# Nanobody designs against a DUF1722 domain-containing protein from Streptococcus iniae

Target sequence: MIEKREKLLSEKLWAEYKYEVLSKCPRTYLQIREYLKNDFVEVAQVQFLISKAQELEENPFYVINASEHMWGYFKKVATNDEKEAFFALLEAYKKKEVNKQHIIQAFQKLLGKYPNAYLQNSSLLKISNDSLYQNLN

Starting nanobody, numbered sequentially along the chain: QVQLQESGGGLVQAGGSLRLSCAASGTNFRIEYMGWYRQAPGKERELVAGIDSDGGTGYADSVKSRFTISRDNAKNTVYLQMNSLKPEDTAVYYCAALIKSGRRKLYWGQGTQVTVSS

Backbone model:
Amino acid sequence: MIEKREKLLSEKLWAEYKYEVLSKCPRTYLQIREYLKNDFVEVAQVQFLISKAQELEENPFYVINASEHMWGYFKKVATNDEKEAFFALLEAYKKKEVNKQHIIQAFQKLLGKYPNAYLQNSSLLKISNDSLYQNLN
Amino acid sequence: QVQLQESGGGLVQAGGSLRLSCAASGTNFRIEYMGWYRQAPGKERELVAGIDSDGGTGYADSVKSRFTISRDNAKNTVYLQMNSLKPEDTAVYYCAALIKSGRRKLYWGQGTQVTVSS
């Protein structure tokens, strides 16, 4: 059934991009989640909404919120020192003392110690390598 | 660079047939899905047919039994055979491909016009 195939592809695409979208626009994040509750969905619509969110300027409050959601994958395995360092980094980001790439690098270091396939596939954590995708298109 | 090239559109009389092609080109990519969409003037884009990497196909009810999607993996090309065409099939037809090369992304072709005269 085309409906089942479109839903599976849409969910696969969404899982990859959900934290990038959350970091750009929580309203669009919720919109895609609600859309995917339908029996019939199109991967093209999910891609369209992801692309619209990607066009938005960085909002520090949304980046911090998305970062806190992703931290949830580490809170049972990370040390207290790692937790304190991570949240100190979010405060430094809020004060504009560091940028979003520093947060991404912190997650990449945590993933090196505590592998998680879901986060390793997340588009937000691959932004520094995105130039390969631009050249392919 | 991944690019999609559509061909095969044109003007045809009702009851006639057309075969659309969509060829993907580029390096080091994996095509997970290719689909055909269409958009008539003043209407929303609609999914017409899709084919996944293992050959599973699907069709919109409006074109079922009249349209056949197929692929040639050696050429990275997907075909839409459109038979028993009706004026209601008149639209710009777009191919789209969901491609993974590191990150997953949906790529679009430029569109090809299909016009069915009564």

All structures, and every verdict on whether binding rose, fell or held, were computed rather than measured.

## 1. Position 104

Replacing R with Y at position 104, in the binder's CDR3, was predicted to weaken binding severely. R104 had packed against the target's helical K12 and L13, made backbone hydrogen bonds with E16 and Y17, and formed a salt bridge with E16. Tyrosine gave no reliable binding pose, perhaps because its rigid ring fitted poorly there. The starting design remained the baseline.

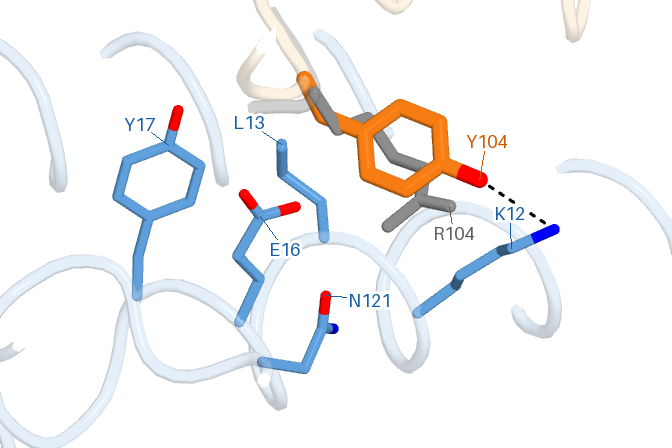
R to Y at position 104 near target K12, L13, E16 and Y17, with the old side chain gray, the new one orange and target residues blue. In every panel, a dashed line is a polar contact in that particular model; the text goes by what most predictions agree on, which may be fewer bonds.

## 2. Position 101

Introduced into CDR3, S to I at position 101 was a predicted improvement for binding. Serine had only grazed the target's L136, and isoleucine lightly brushed N129, L132 and Y133. The neighboring binder residue K100 gained a hydrogen bond to the target's N121, so the benefit may have come from settling the loop. I101 was carried into the baseline.

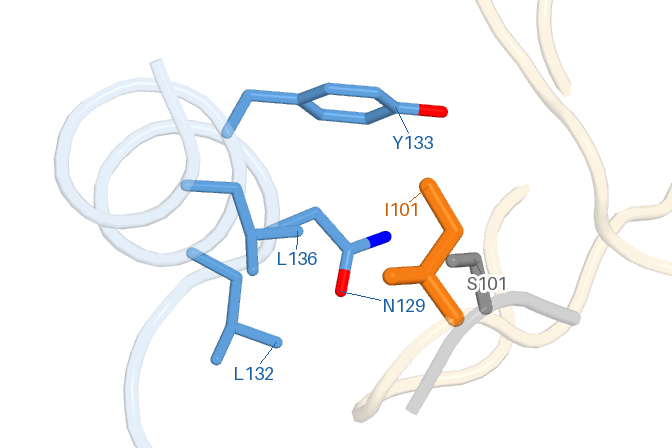
S to I at position 101, with target N129, L132, Y133 and L136.

## 3. Position 100

For predicted binding, K to D at position 100 was harmful. An acid might have seemed suitable, since this CDR3 lysine lay near the like-charged K126 of the target. But aspartate made no lasting contact and gave up the hydrogen bond to N121, suggesting that reach mattered more than relieving repulsion. The baseline kept K100.

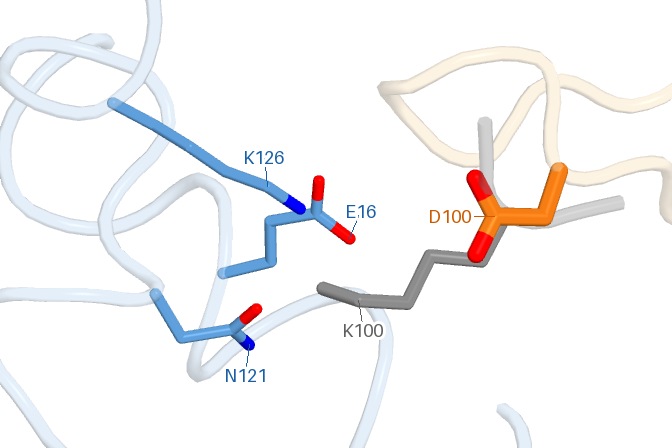
K to D at position 100, with target E16, N121 and K126.

## 4. Position 52

With D to G at position 52, in CDR2, the model showed tighter binding. D52 had packed against the target's R5 and formed a salt bridge with it, whereas glycine hardly reached it. The binder's D54 took over the bridge, possibly from a better angle. G52 joined I101 in the baseline.

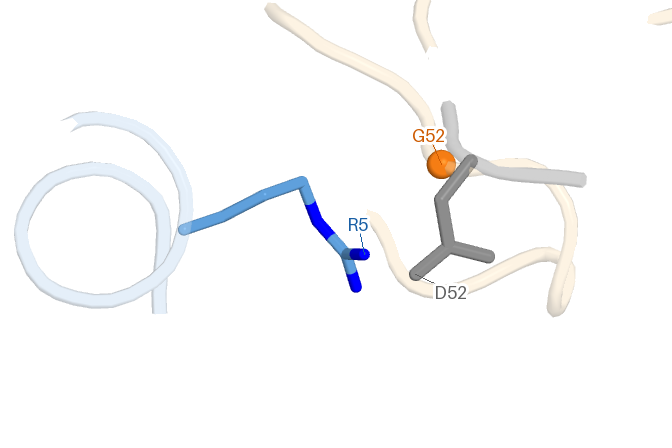
D to G at position 52, with target R5.

## 5. Positions 33, 101 and 104

This design combined Y to R at position 33, I to S at position 101 and R to T at position 104, and binding was predicted to be badly compromised. In CDR1, Y33 had packed on the target's R5, E6 and L9 and hydrogen-bonded to E6. Arginine kept L9 and formed a salt bridge with E6. T104 traded its predecessor's salt bridge with E16 for a hydrogen bond, while S101 lost a faint touch on D130.

The pose also shifted, breaking contacts of the binder's R45, R103 and L106 with the target's E42, K126 and Q47, respectively. No single replacement could be blamed, and none was kept.

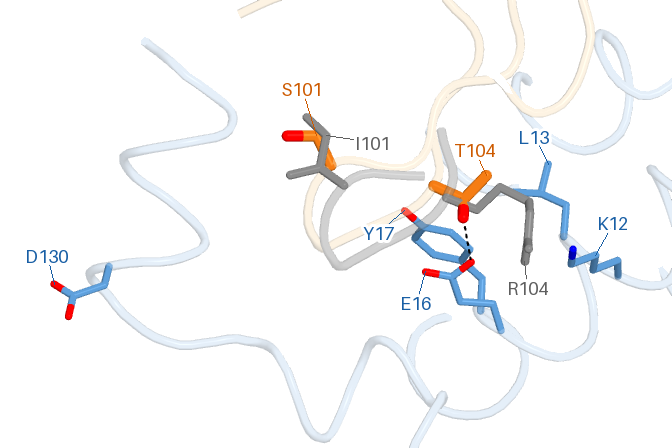
R to T at position 104 and I to S at position 101, with target K12, L13, E16, Y17 and D130.

## 6. Positions 54, 98 and 102

Together, D to S at position 54, L to T at position 98 and G to E at position 102 weakened predicted binding drastically. D54 had bridged to the target's R5, and in CDR3, L98 had packed on L9 and V43 while G102 made a backbone hydrogen bond with K126. No dependable pose emerged. Lost charge, lost hydrophobic bulk or a stiffer loop could each have contributed, and the baseline stood.

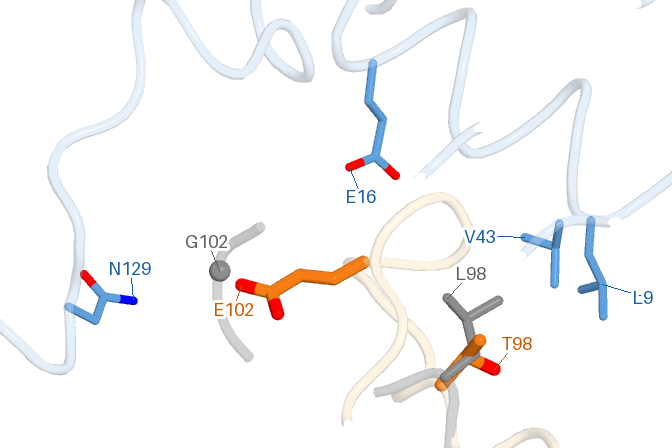
G to E at position 102 and L to T at position 98, overlaid on the earlier pose with target L9, E16, V43 and N129.

## 7. Position 50

Introduced into CDR2, G to D at position 50 was a setback for predicted binding. Glycine had scarcely met the target's I2. Aspartate packed on I2 and R5 and formed a salt bridge with R5, but also lay near the negative E6. Elsewhere, the binder's Y33 gained packing on V43 and its R103 a bridge to D130, while D54 and R45 lost their bridges to R5 and E42. Those losses and the repulsion from E6 may have outweighed the gains. The baseline kept G50.

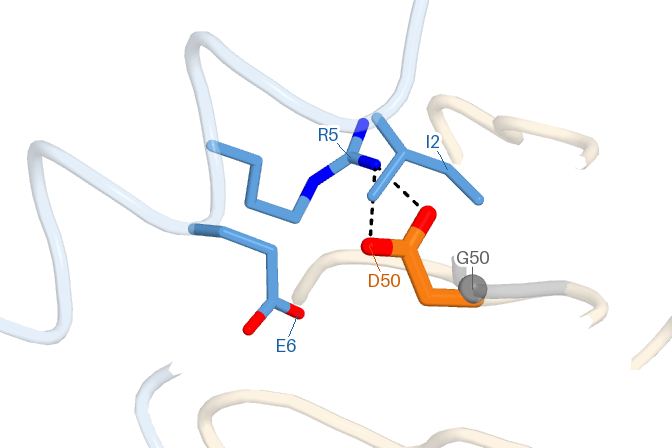
G to D at position 50, with target I2, R5 and E6.

## 8. Positions 100, 103 and 104

For binding, the combination of K to Y at position 100, R to S at position 103 and R to F at position 104 was predicted to be very harmful. Besides the contacts of K100 and R104, it put at risk R103's packing on the target's Y17, S123 and K126 and its salt bridge with E20. The model could not place this binder with any certainty. Stripping so much polar chemistry from CDR3 was a plausible cause, though the replacements could not be judged separately. The baseline was retained.

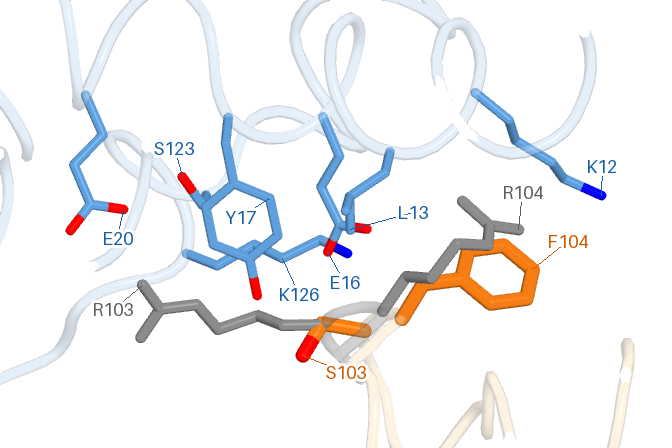
R to F at position 104 and R to S at position 103, with target K12, L13, E16, Y17, E20, S123 and K126.

## 9. Position 33

With Y to R at position 33 alone, the prediction was much looser binding. The tyrosine's packing on the target's R5, E6 and L9 and its hydrogen bond to E6 gave way to no credible pose. Arginine could in principle pair with E6, but it also brought positive charge toward R5, which may have been costly in this setting. Y33 stayed in the baseline.

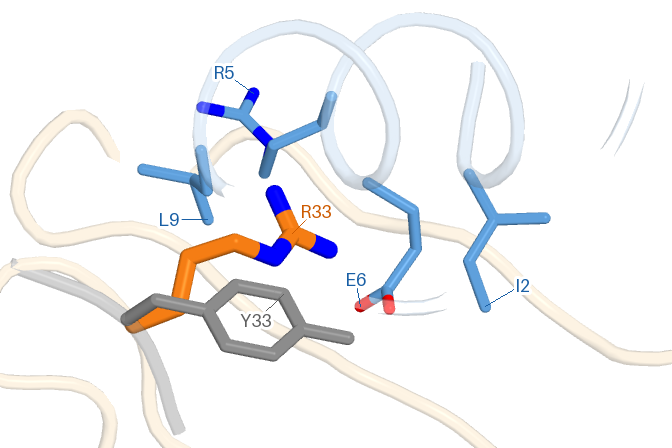
Y to R at position 33, overlaid on the earlier pose with target I2, R5, E6 and L9.

## 10. Position 52

Changing G to Y at position 52 left predicted binding essentially untouched. Where glycine had only skimmed the target's R5, tyrosine packed on R5 and L9 and hydrogen-bonded to E6. However, the binder's Y33 lost its packing on R5, and R45 its bridge to E42. The new ring seemed to exchange contacts more than add them, and the baseline kept G52.

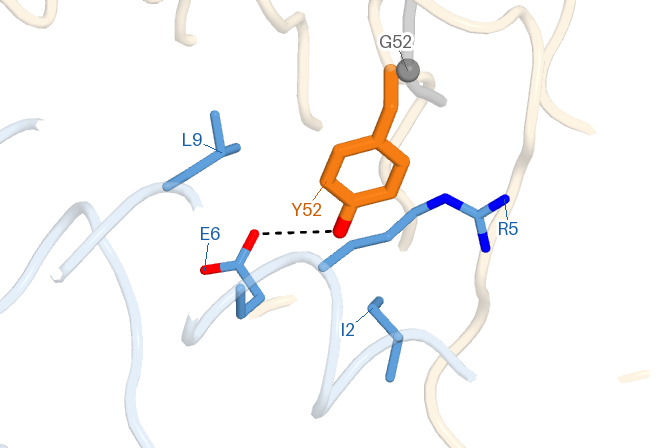
G to Y at position 52, with target I2, R5, E6 and L9.

## 11. Position 104

Replacing R with Q at position 104 was predicted to weaken binding greatly. Glutamine preserved the backbone hydrogen bonds with the target's E16 and Y17, but lost the packing on L13 and the salt bridge with E16. Backbone bonding alone was apparently not enough, even with the repulsion from K12 removed. The baseline was unchanged.

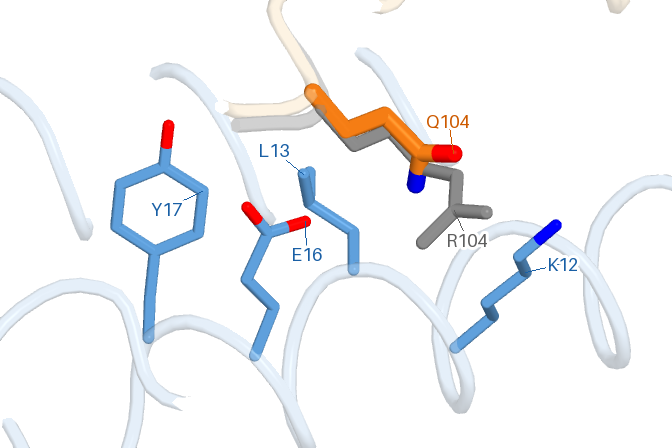
R to Q at position 104, with target K12, L13, E16 and Y17.

## 12. Position 106

Introduced into CDR3, L to V at position 106 was a predicted setback. Valine kept the packing and backbone hydrogen bond with the target's Q47, but rested on V43 instead of A44. The binder's R45, R103 and R104 also lost contacts with E42, K126 and L13, respectively, suggesting that the shorter side chain seated the loop differently. The baseline kept L106.

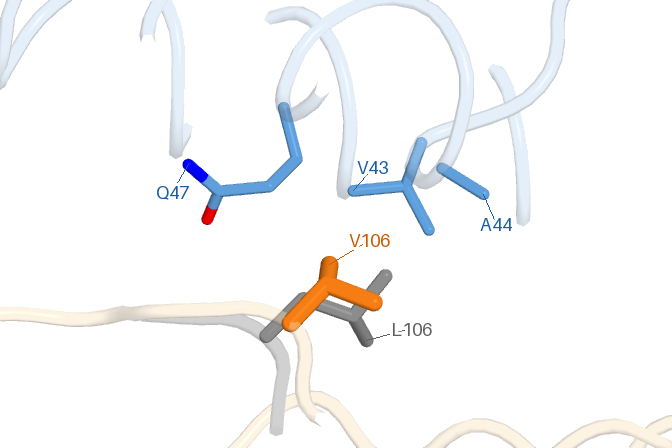
L to V at position 106, with target V43, A44 and Q47.

## 13. Positions 33, 59 and 102

For modelled binding, Y to F at position 33, Y to L at position 59 and G to E at position 102 were together very harmful. F33 still packed on the target's R5 and L9 but, lacking a hydroxyl, lost the bond to E6. L59 in CDR2 grazed I2 as tyrosine had, and E102 kept the backbone bond with K126.

The binder's Y37 picked up a hydrogen bond to E6 and L106 gained packing on V43, while R103 lost its packing on K126. These modest shifts did not clearly explain so large a drop. The baseline stood.

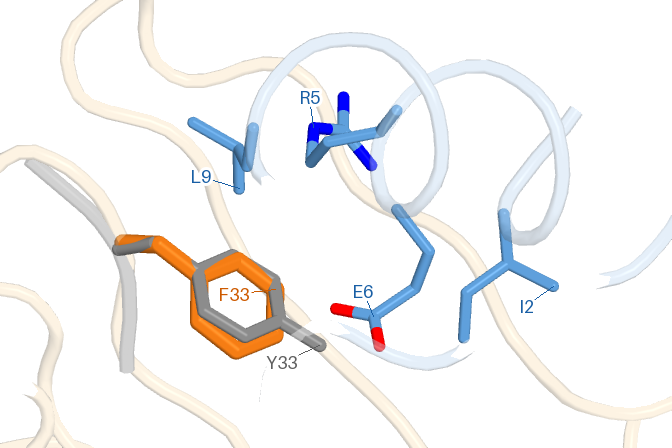
Y to F at position 33, with target I2, R5, E6 and L9.

## 14. Positions 57, 102 and 104

With T to V at position 57, G to D at position 102 and R to K at position 104, the model showed far looser binding. T57 in CDR2 had only brushed the target's M1, whereas G102 and R104 had bonded to K126, E16 and Y17. No trustworthy pose was found, although lysine preserved the charge at 104. Every design that replaced G102 had done badly, but always alongside other changes. None of these replacements was kept.

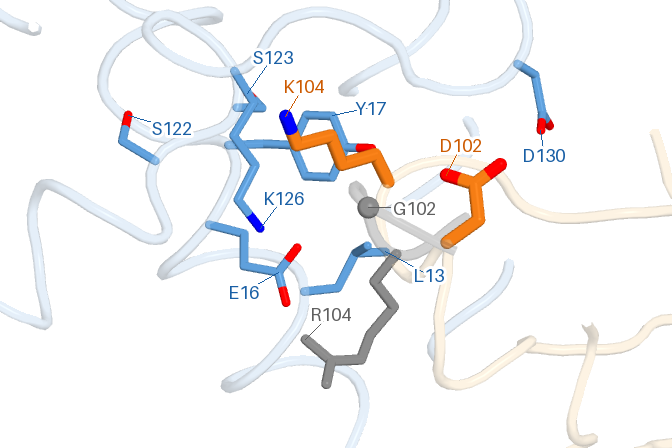
R to K at position 104 and G to D at position 102, overlaid on the earlier pose with target L13, E16, Y17, S123, K126 and D130.

## 15. Position 58

Changing G to T at position 58, in CDR2, was expected to compromise binding badly. Glycine had made only glancing contact with the target's I2, and threonine packed on both I2 and E3. The added contacts did not explain the loss, though a branched side chain may have strained the local backbone. The baseline kept G58.

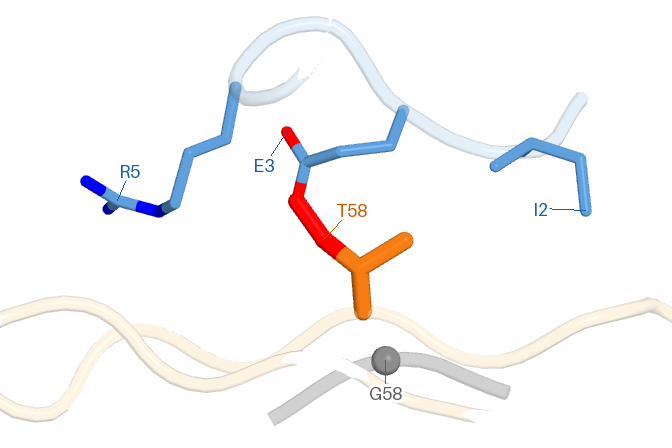
G to T at position 58, with target I2, E3 and R5.

## 16. Positions 33, 50 and 104

Together, Y to R at position 33, G to D at position 50 and R to T at position 104 strengthened predicted binding. R33 formed a salt bridge with the target's E6 and packed on L9. D50 packed on I2 and R5 and bridged to R5, though it still lay near E6. T104 kept the L13 packing and backbone bonds, hydrogen-bonded to E16, and put no positive charge beside K12. The binder's E32 gained a salt bridge with K12, while its framework Y37 lost packing on A44.

R33 and D50 had each lowered predicted binding alone. Together they offered a positive and a negative charge opposite the target's E6 and R5, so each may have offset the other's repulsion. The share owed to T104 was not isolated. All three entered the baseline.

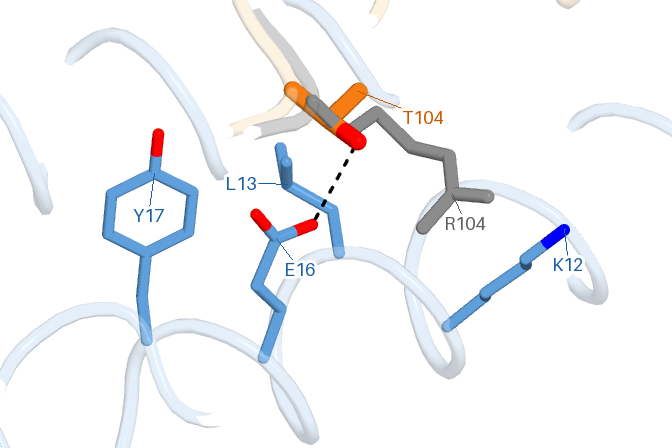
R to T at position 104, with target K12, L13, E16 and Y17.

## 17. Position 50

Introduced into this baseline, D to G at position 50 was a major setback for predicted binding. Without the aspartate that had packed on the target's I2 and R5 and bridged to R5, no convincing pose remained. The residue that had been a liability alongside Y33 and R104 thus appeared essential alongside R33 and T104, consistent with paired charges. D50 was retained.

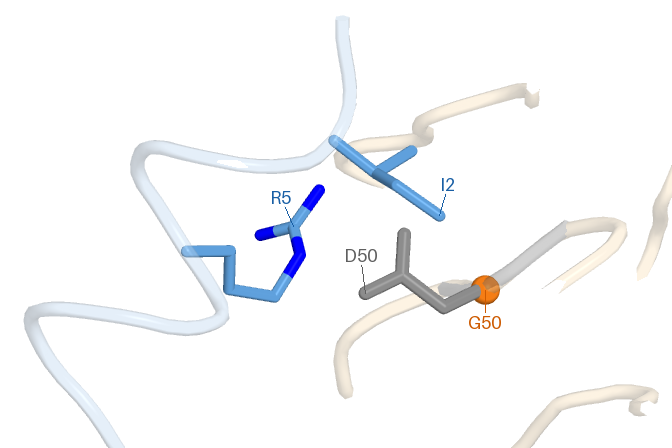
D to G at position 50, overlaid on the earlier pose with target I2 and R5.

## The resulting nanobody

Design 16 was the best overall, carrying R33, D50, G52, I101 and T104. It was predicted to bind far better than the starting nanobody, with a confidently modelled interface.

Final sequence: QVQLQESGGGLVQAGGSLRLSCAASGTNFRIERMGWYRQAPGKERELVADIGSDGGTGYADSVKSRFTISRDNAKNTVYLQMNSLKPEDTAVYYCAALIKIGRTKLYWGQGTQVTVSS

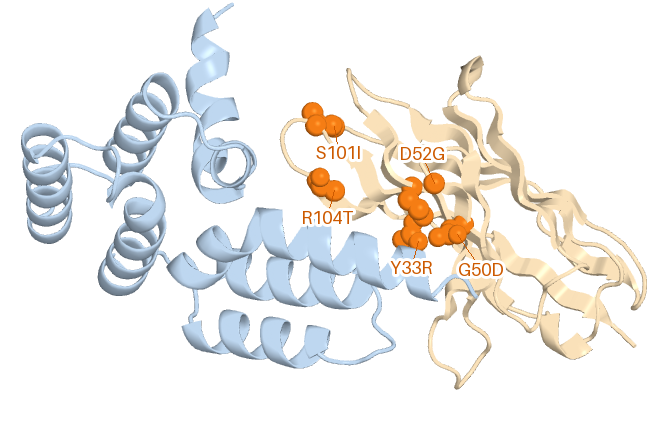
The final complex, with the target pale blue, the binder pale orange and side chains that differ from the start as orange spheres.

## What this target wants from a binder

Along the target's first helix, the predictions favored complementary charges: binder D50 and D54 against R5, R33 against E6, and E32 against K12. R33 and D50 were favored only as partners, in a design that also held T104. Position 52 did better with glycine than with aspartate, and tolerated tyrosine.

Leucines supplied hydrophobic packing in the favored design, with binder L47 on the target's I2 and E6, L98 on L9 and V43, and L106 on A44 and Q47. In CDR3, the predictions favored the long K100 reaching N121 and isoleucine over serine at 101. They also retained G102, bonded to K126, and R103, packed on Y17, S123, K126 and I127, though neither was tested alone. Position 104 seemed to need a side chain that both packed on L13 and bonded to E16, as arginine did, or threonine in the company of R33 and D50.

The predictions argued against tyrosine or glutamine at 104, aspartate at 100, valine at 106 and threonine at 58, and against installing either R33 or D50 without the other.